Biochemist: The target is a Streptomyces protein of the WXG100 family, associated with type VII secretion.

Target sequence: MTITKIGDVTNHRALLQALNTIRAEVEARQEDVDNLAAWSGEMAERMRRIAEELKALNVDNYTVGNITMLGDLIDGQKTAADAYKNATDISVNQAESAARTAHRNHGRIQDAVDDADVPMATNTFYSAE

Starting minibinder: MSLRRKLEILIRILKAARSSDSGPNPAFLRAMRALIEDFADDAEAVIARRGDRRRRRRRRRRR

Co-folded model of the target and the binder:
Amino acid sequence: MTITKIGDVTNHRALLQALNTIRAEVEARQEDVDNLAAWSGEMAERMRRIAEELKALNVDNYTVGNITMLGDLIDGQKTAADAYKNATDISVNQAESAARTAHRNHGRIQDAVDDADVPMATNTFYSAE
Amino acid sequence: MSLRRKLEILIRILKAARSSDSGPNPAFLRAMRALIEDFADDAEAVIARRGDRRRRRRRRRRR
């Protein structure tokens, strides 16, 4: 078999490696985002407690209000992290589906090369199970 | 640096970071979390010191 067959296998392997690298990077970023969301929730609660205790000690309303605002900004960070996590879950599922499709198509291409005849119907009919 | 000043700086930085479309890099996020934790520690220390003073005044007056 010639350079064309070797090049096809190399391109398929490179695609699978790239998809796996993307999946691993997304999964690592999901862990970091989960840690950020957890930290943000805990820190926002901590800021609310600090504001209440300083108010009970008669600290001025401007300072107490600014601490409450800091807590709200940190809560917004948690909301953004949760939204990012939901979006990346969709992207991971799409990458896994693409990898399965690429693997299935690689097997069909290999069969066609081995037989000398290219089966016309195999790449137009796809069973969903 | 005073507690109020640290708080004003933190709010300004967080509002600026929120309006940026460029994704925050990990070093910036790590530094911001450390600054927020430092502020929280300072504020809790103030609460503890003022709380101790109030408890000691109440005990003296009761005696």
């Amino acid at each position: 078999m010639t350079i064309t067959k070797i090049g096809d296998v190399t391109n398929h392997r490179a695609l699978l490696q790239a998809l796996n690298t993307i999946r691993a990077e997304v999964e690592a970023r999901q862990e970091d985002v989960d840690n950020l969301a957890a930290w943000s929730g805990e820190m926002a609660e901590r800021m609310r407690r600090i504001a209440e205790e300083l108010k009970a000690l008669n600290v001025d309303n401007y300072t107490v209000g600014n601490i409450t605002m800091l807590g709200d900004l940190i809560d917004g960070q948690k909301t953004a992290a949760d939204a990012y996590k939901n979006a990346t879950d969709i992207s991971v599922n799409q990458a896994e589906s693409a990898a399965r499709t690429a693997h299935r198509n690689h097997g069909r291409i290999q069969d066609a090369v081995d037989d000398a005849d290219v089966p016309m119907a195999t790449n137009t009919f796809y069973s969903a199970e | 640096m005073s507690l109020r000043r640290k708080l004003e700086i933190l709010i300004r930085i967080l509002k600026a970071a929120r309006s940026s479309d460029s994704g925050p890099n990990p070093a910036f996020l790590r530094a911001m979390r450390a600054l927020i934790e430092d502020f929280a520690d300072d504020a809790e220390a103030v609460i503890a010191r003022r709380g101790d003073r109030r408890r000691r005044r109440r005990r003296r007056r009761r005696r």

What is the site like?

Structural biologist: It is largely helical, with nonpolar target residues such as Trp39, Ile50, Leu57, Leu70 and Leu73 alongside charged Arg46 and Glu53. All structures and outcomes here are computed rather than measured.

Biochemist: Is a binder with Asp41Tyr and Ile47Asn expected to keep, gain or lose binding?

Structural biologist: It is expected to lose a great deal. Originally, Asp41 forms a salt bridge with target Arg46, and Ile47 nestles among target Ile50, Glu53, Leu54 and Leu57. The variant cannot be placed reliably. Losing the charge pair or making a greasy contact polar could each be responsible.

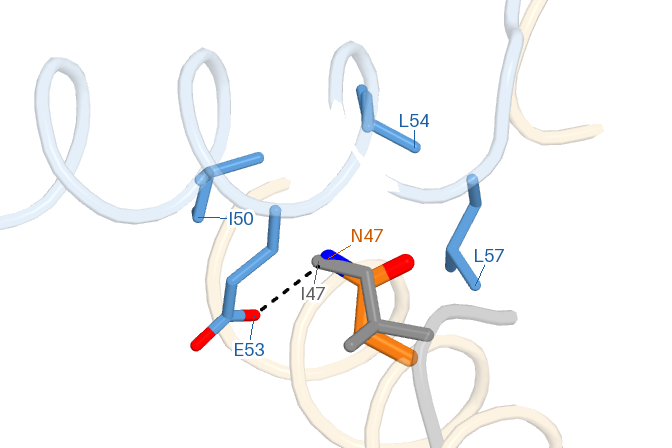
Ile47Asn, with the old side chain gray, the new one orange, and target Ile50, Glu53, Leu54 and Leu57 blue. Each close-up shows one of several predicted models, with close polar atoms joined by dashes; some don't hold up in repeat predictions, and the text doesn't count them.

Biochemist: Does Lys15Arg with Ala40Thr bind more poorly than the incumbent, our best design so far, or not?

Structural biologist: Far more poorly, by prediction. Lys15 lies against target Leu73 and Ala40 against target Arg46, but the variant has no dependable arrangement. Branched threonine may crowd a spot suited to alanine, though its effect is not isolated.

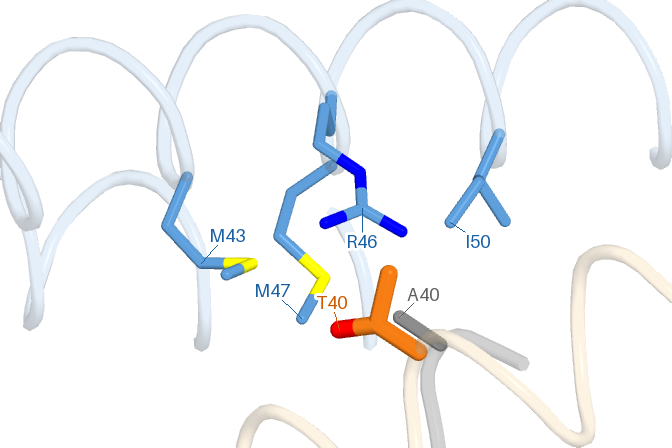
Ala40Thr beside target Met43, Arg46, Met47 and Ile50.

Biochemist: Do Arg4His, Leu10Val, Arg33Trp and Ile47Met together help or hurt?

Structural biologist: They hurt predicted binding badly. The original residues meet, respectively, target Asp60 and Thr63, Leu70, Leu36 and Trp39, and the patch around Ile50. With no trustworthy model of the new contacts, the cause remains open.

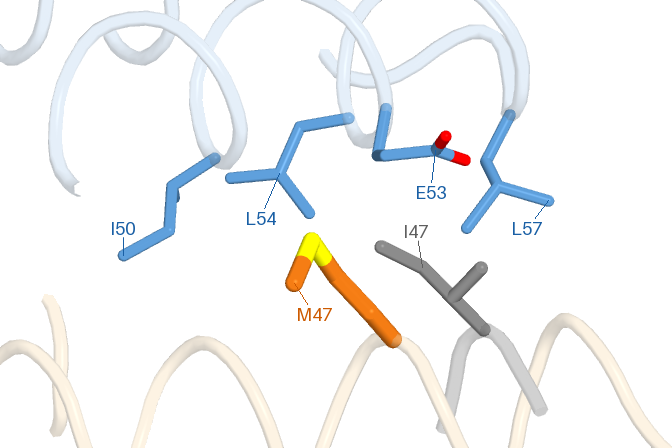
Ile47Met among target Ile50, Glu53, Leu54 and Leu57.

Biochemist: What is expected of Arg18Leu with Arg50Leu?

Structural biologist: A gain in predicted binding, making this the incumbent. Arg18 has no consistent partner, whereas Leu18 rests on target Leu73, Gly76 and Gln77. Binder position 50 touches target Leu57 either way. Extended nonpolar packing is a plausible reason, although either replacement may contribute.

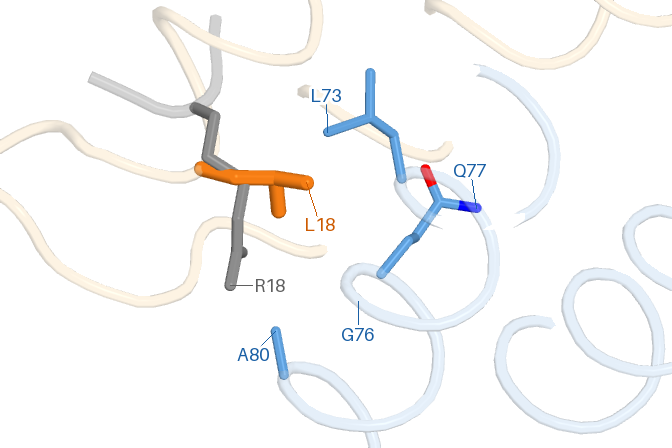
Arg18Leu near target Leu73, Gly76, Gln77 and Ala80.

Biochemist: Would a colleague be justified in expecting weaker binding from Ile11Glu with Arg54Ile?

Structural biologist: Yes, predicted binding is far weaker. Ile11 sits among target Asn66, Met69, Leu70 and Leu73, while Arg54 hydrogen-bonds to the target's Ala56 backbone and touches Leu57. No convincing complex emerges afterward. Burying a carboxylate among mostly nonpolar neighbours is probably costly.

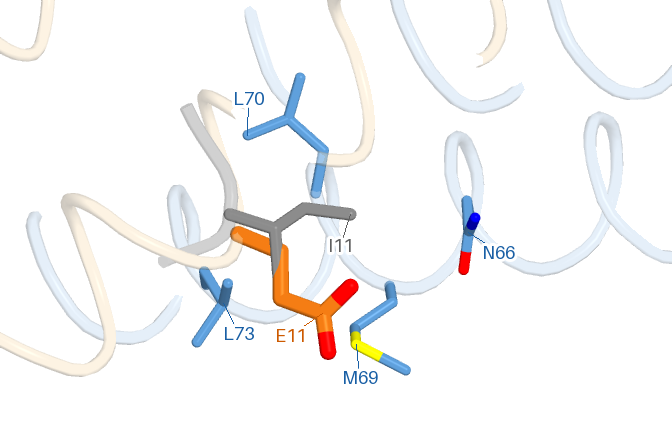
Ile11Glu, overlaid on the earlier pose, with target Asn66, Met69, Leu70 and Leu73.

Biochemist: Does combining Arg4Glu, Leu29Arg, Leu50Phe and Arg54Gln help or hurt?

Structural biologist: It hurts in the model. Position 4 trades a hydrogen bond with target Thr63 for possible repulsion from target Asp60. Position 29 leaves target Gln77 and merely grazes Leu36. Phe50 and Gln54 still touch target Leu57, but the bond to target Ala56 disappears, as does Leu18's contact with target Gly76.

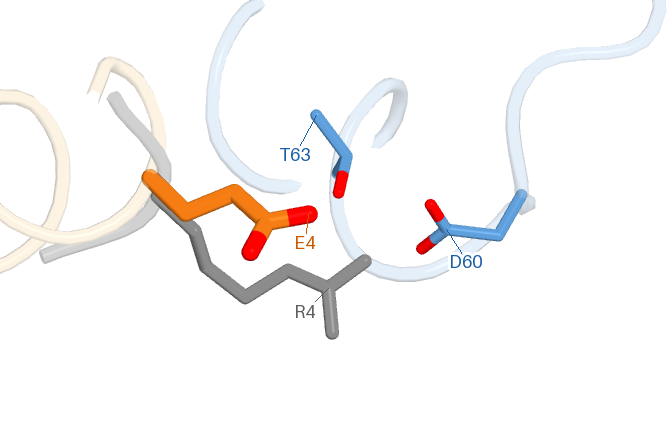
Arg4Glu near target Asp60 and Thr63.

Biochemist: Should Leu7Phe, Pro24Ile, Ile47Tyr and Leu50Trp keep, gain or lose binding?

Structural biologist: A large loss is predicted. Leu7 contacts target Asn66, Ile67 and Leu70, Pro24 meets target Ala80, and Ile47 and Leu50 share target Leu57. The variant's placement is uncertain, perhaps because the aromatic rings are too bulky to let the helices meet.

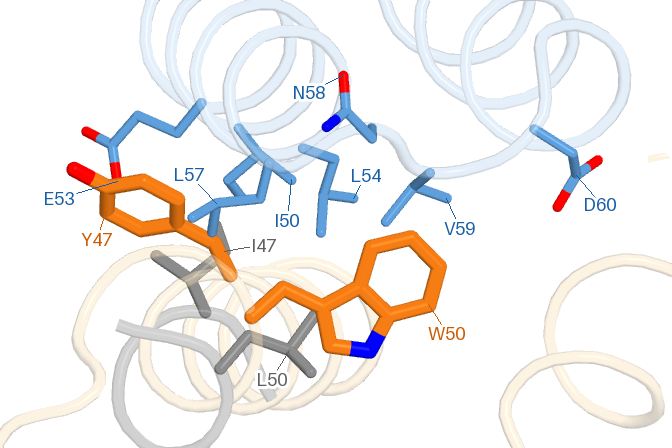
Ile47Tyr and Leu50Trp, overlaid on the earlier pose, near target Ile50, Glu53, Leu54 and Leu57.

Biochemist: Is Ile11Trp with Gly51Met any weaker than the incumbent?

Structural biologist: No, predicted binding is comparable, so the incumbent stays. Trp11 retains target Met69, Leu70 and Leu73 but not Asn66, and Met51 leans on target Leu57, which glycine only brushes. Binder Glu37 gains target Met43, while binder Leu7, Leu10 and Leu14 lose contacts, possibly cancelling the gains.

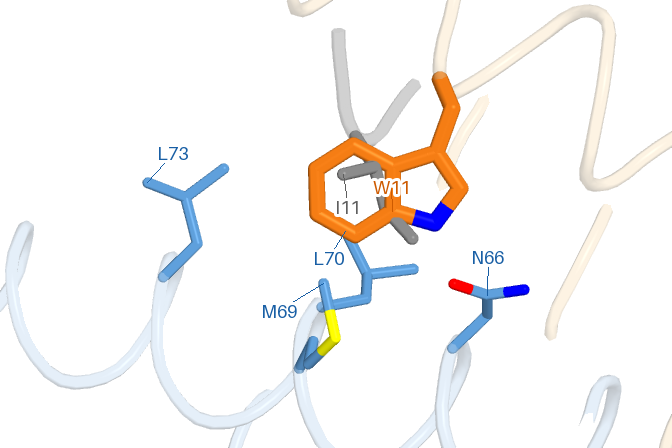
Ile11Trp beside target Asn66, Met69, Leu70 and Leu73.

Biochemist: Do Arg4Gln and Gly23Pro help or hurt?

Structural biologist: They help predicted binding, and both carry forward. Gln4 gives up the hydrogen bond to target Thr63 and just skims Tyr62. In the binder's loop, Pro23 meets target Tyr84, where glycine has no lasting contact. Proline may supply both ring packing and stiffness, but the replacements are not separated.

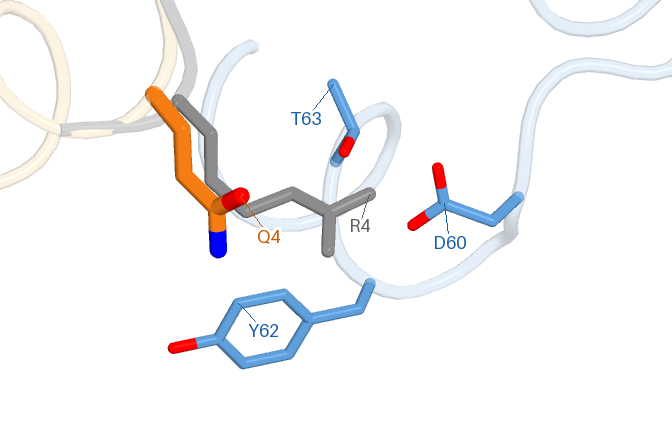
Arg4Gln near target Asp60, Tyr62 and Thr63.

Biochemist: Is binding kept, gained or lost with Glu44Gln and Arg54Glu?

Structural biologist: Kept, the prediction says, and the incumbent stands. Position 44 exchanges its salt bridge to target Arg46 for a hydrogen bond and still touches target Ile50. Position 54 loses only glancing contacts with target Ala56 and Leu57, so apparently little is sacrificed.

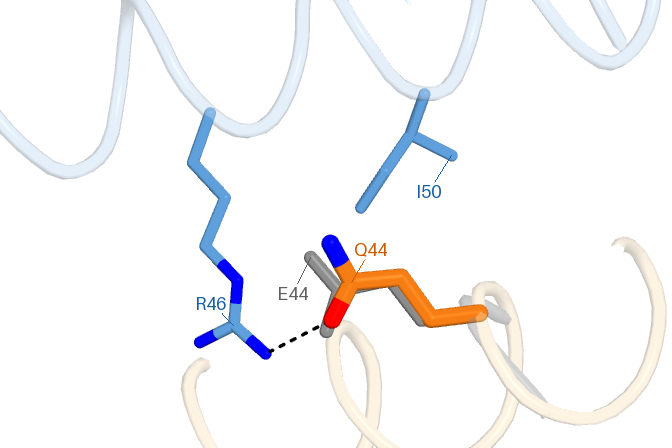
Glu44Gln beside target Arg46 and Ile50.

Biochemist: Does the variant with Pro23Leu and Ile47Phe bind more poorly, or not?

Structural biologist: It does, as modelled. Leu23 preserves the contact with target Tyr84, but Phe47 holds only target Glu53 and Leu54, losing Ile50 and Leu57. That suggests isoleucine's shape matters beyond its greasiness.

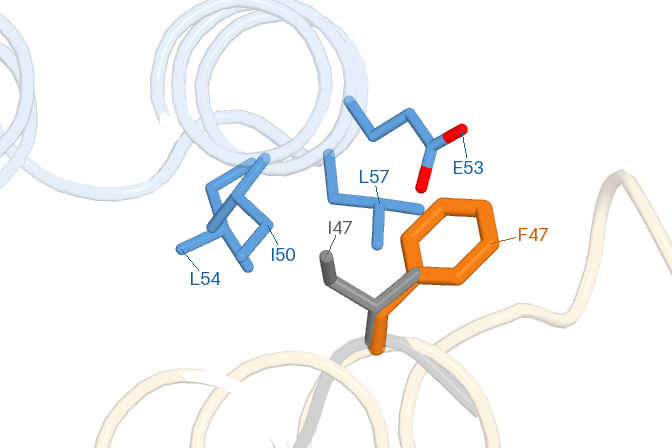
Ile47Phe among target Ile50, Glu53, Leu54 and Leu57.

Biochemist: Do Leu10Ala, Pro24Gly, Arg33Gln and Gly51Arg help or hurt?

Structural biologist: They help computed binding, giving a new incumbent. Ala10 still touches target Leu70, and Gln33 keeps target Trp39 while releasing Leu36. Previously unengaged, position 24 gains a backbone hydrogen bond to target Arg29. Position 51 goes from brushing target Leu57 to lying against it and forming a salt bridge with Glu53. Elsewhere, binder Leu14 gains target Ile74 and Gln77, and binder Met32 also reaches Gln77. The new polar links and closer packing may share the credit.

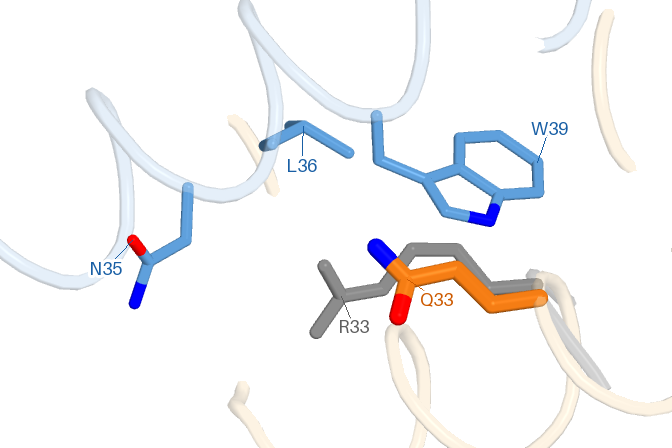
Arg33Gln near target Asn35, Leu36 and Trp39.

Biochemist: What should happen to binding with Glu37Asp and Glu44Asp?

Structural biologist: It is predicted to hold steady, and neither is adopted. Asp37 keeps the hydrogen bond to target Trp39 without the packing, Asp44 keeps target Arg46 and Ile50, and binder Ala40 gains target Met43. Shorter acids seem able to reach the same partners.

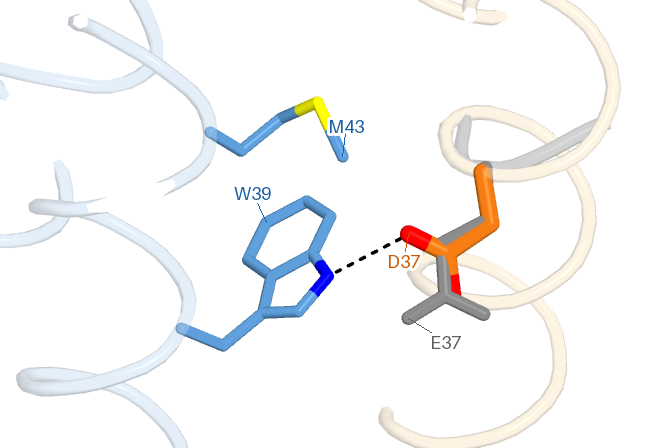
Glu37Asp, with the old binder overlaid on the new pose, beside target Trp39 and Met43.

Biochemist: Would Pro26Lys with Arg51His bind any less well?

Structural biologist: No, modelled binding is similar, leaving the incumbent in place. Lys26 makes a salt bridge with target Asp32, which proline scarcely reaches. His51 retains target Leu57 but swaps the Glu53 salt bridge for a hydrogen bond, and binder Ile36 loses target Ile74. These changes may balance.

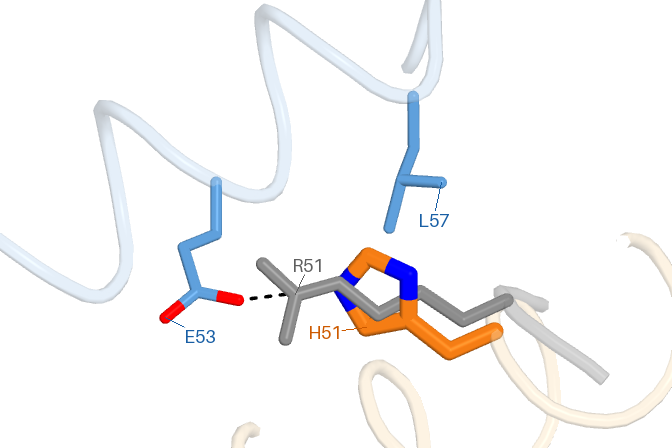
Arg51His beside target Glu53 and Leu57.

Biochemist: Do Leu14Trp, Ser22Trp, Pro23Tyr and Leu50Val help or hurt?

Structural biologist: They hurt greatly, by prediction. Trp14 gains target Trp39 and a hydrogen bond to the Leu73 backbone, but loses Leu70. Both loop positions leave target Tyr84, with Trp22 shifting to Gln77, while Val50 keeps target Leu57. Binder Ile11, Met32 and Phe39 also shed contacts, suggesting that the added bulk disturbs the wider fit.

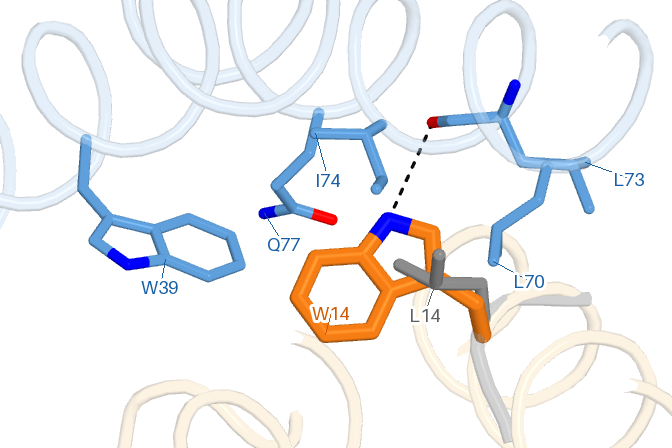
Leu14Trp, with the old binder overlaid on the new pose, among target Trp39, Leu70, Leu73, Ile74 and Gln77.

Biochemist: Is Ala10Ile with Leu18Tyr likely to keep, gain or lose binding?

Structural biologist: A loss is expected. Ile10 still meets target Leu70, and Tyr18 retains leucine's partners while adding hydrogen bonds to the target backbone at Leu73 and Gln77. Yet binder Leu14 loses target Ile74 and Gln77, and Pro23 loses target Tyr84. The larger side chains may prop the surfaces apart.

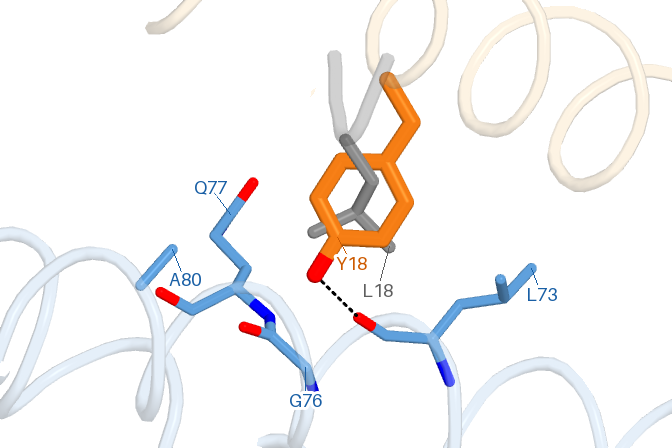
Leu18Tyr near target Leu73, Gly76, Gln77 and Ala80.

Biochemist: Is Glu37Ala with Phe39Thr weaker than the incumbent, or not?

Structural biologist: Predicted binding is about equal, so neither carries forward. Ala37 loses target Trp39, and Thr39 gives up target Met47, Ile67 and Leu70. Binder Leu7 and Met32 lose contacts too, while binder Gln4 and Glu8 engage target Tyr62, and Gln4 bonds to target Thr63. The contacts do not fully explain this tolerance.

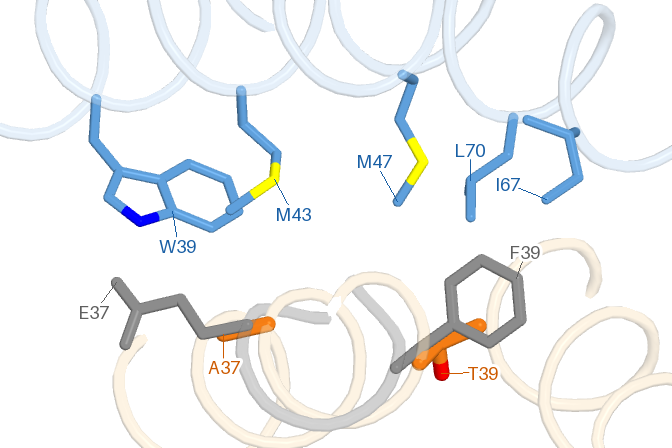
Glu37Ala and Phe39Thr with target Trp39, Met43, Met47, Ile67 and Leu70.

Biochemist: Which design is best overall?

Structural biologist: The one carrying Arg4Gln, Leu10Ala, Arg18Leu, Gly23Pro, Pro24Gly, Arg33Gln, Arg50Leu and Gly51Arg. It is predicted to bind far better than the start, with a confidently modelled interface.

Final sequence: MSLQRKLEIAIRILKAALSSDSPGNPAFLRAMQALIEDFADDAEAVIARLRDRRRRRRRRRRR

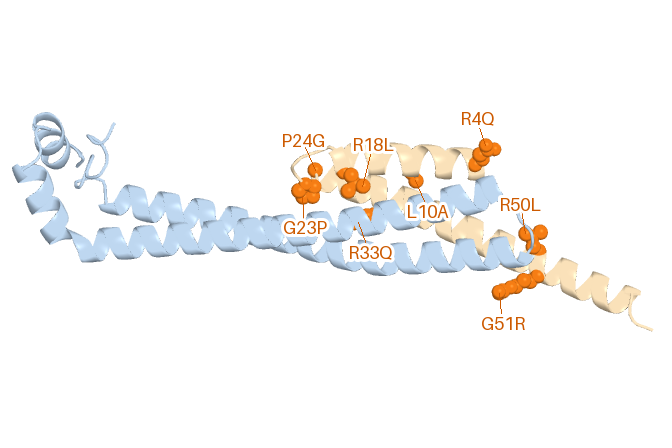
The final complex, with the target pale blue, the binder pale orange, and side chains changed from the start as orange spheres.

Biochemist: What does this target want from a binder?

Structural biologist: The predictions favor aliphatic packing from both binder helices: Leu7, Ile11, Leu14 and Leu18 along the target surface around Leu70 and Leu73, and Ile47 and Leu50 around target Leu57. They also favor a small Ala10, and a loop placing Pro23 on target Tyr84 and Gly24 by target Arg29. Binder Asp41 and Glu44 complement target Arg46, and Arg51 complements target Glu53, although hydrogen-bonding substitutes at 44 and 51 are tolerated.

Because replacements come in groups, the cautions are inferences. Avoid acids at binder positions 4 and 11, and added bulk at 10, 14 and 18, even when it brings hydrogen bonds. Keep Ile47, since every variant replacing it is predicted to bind more weakly.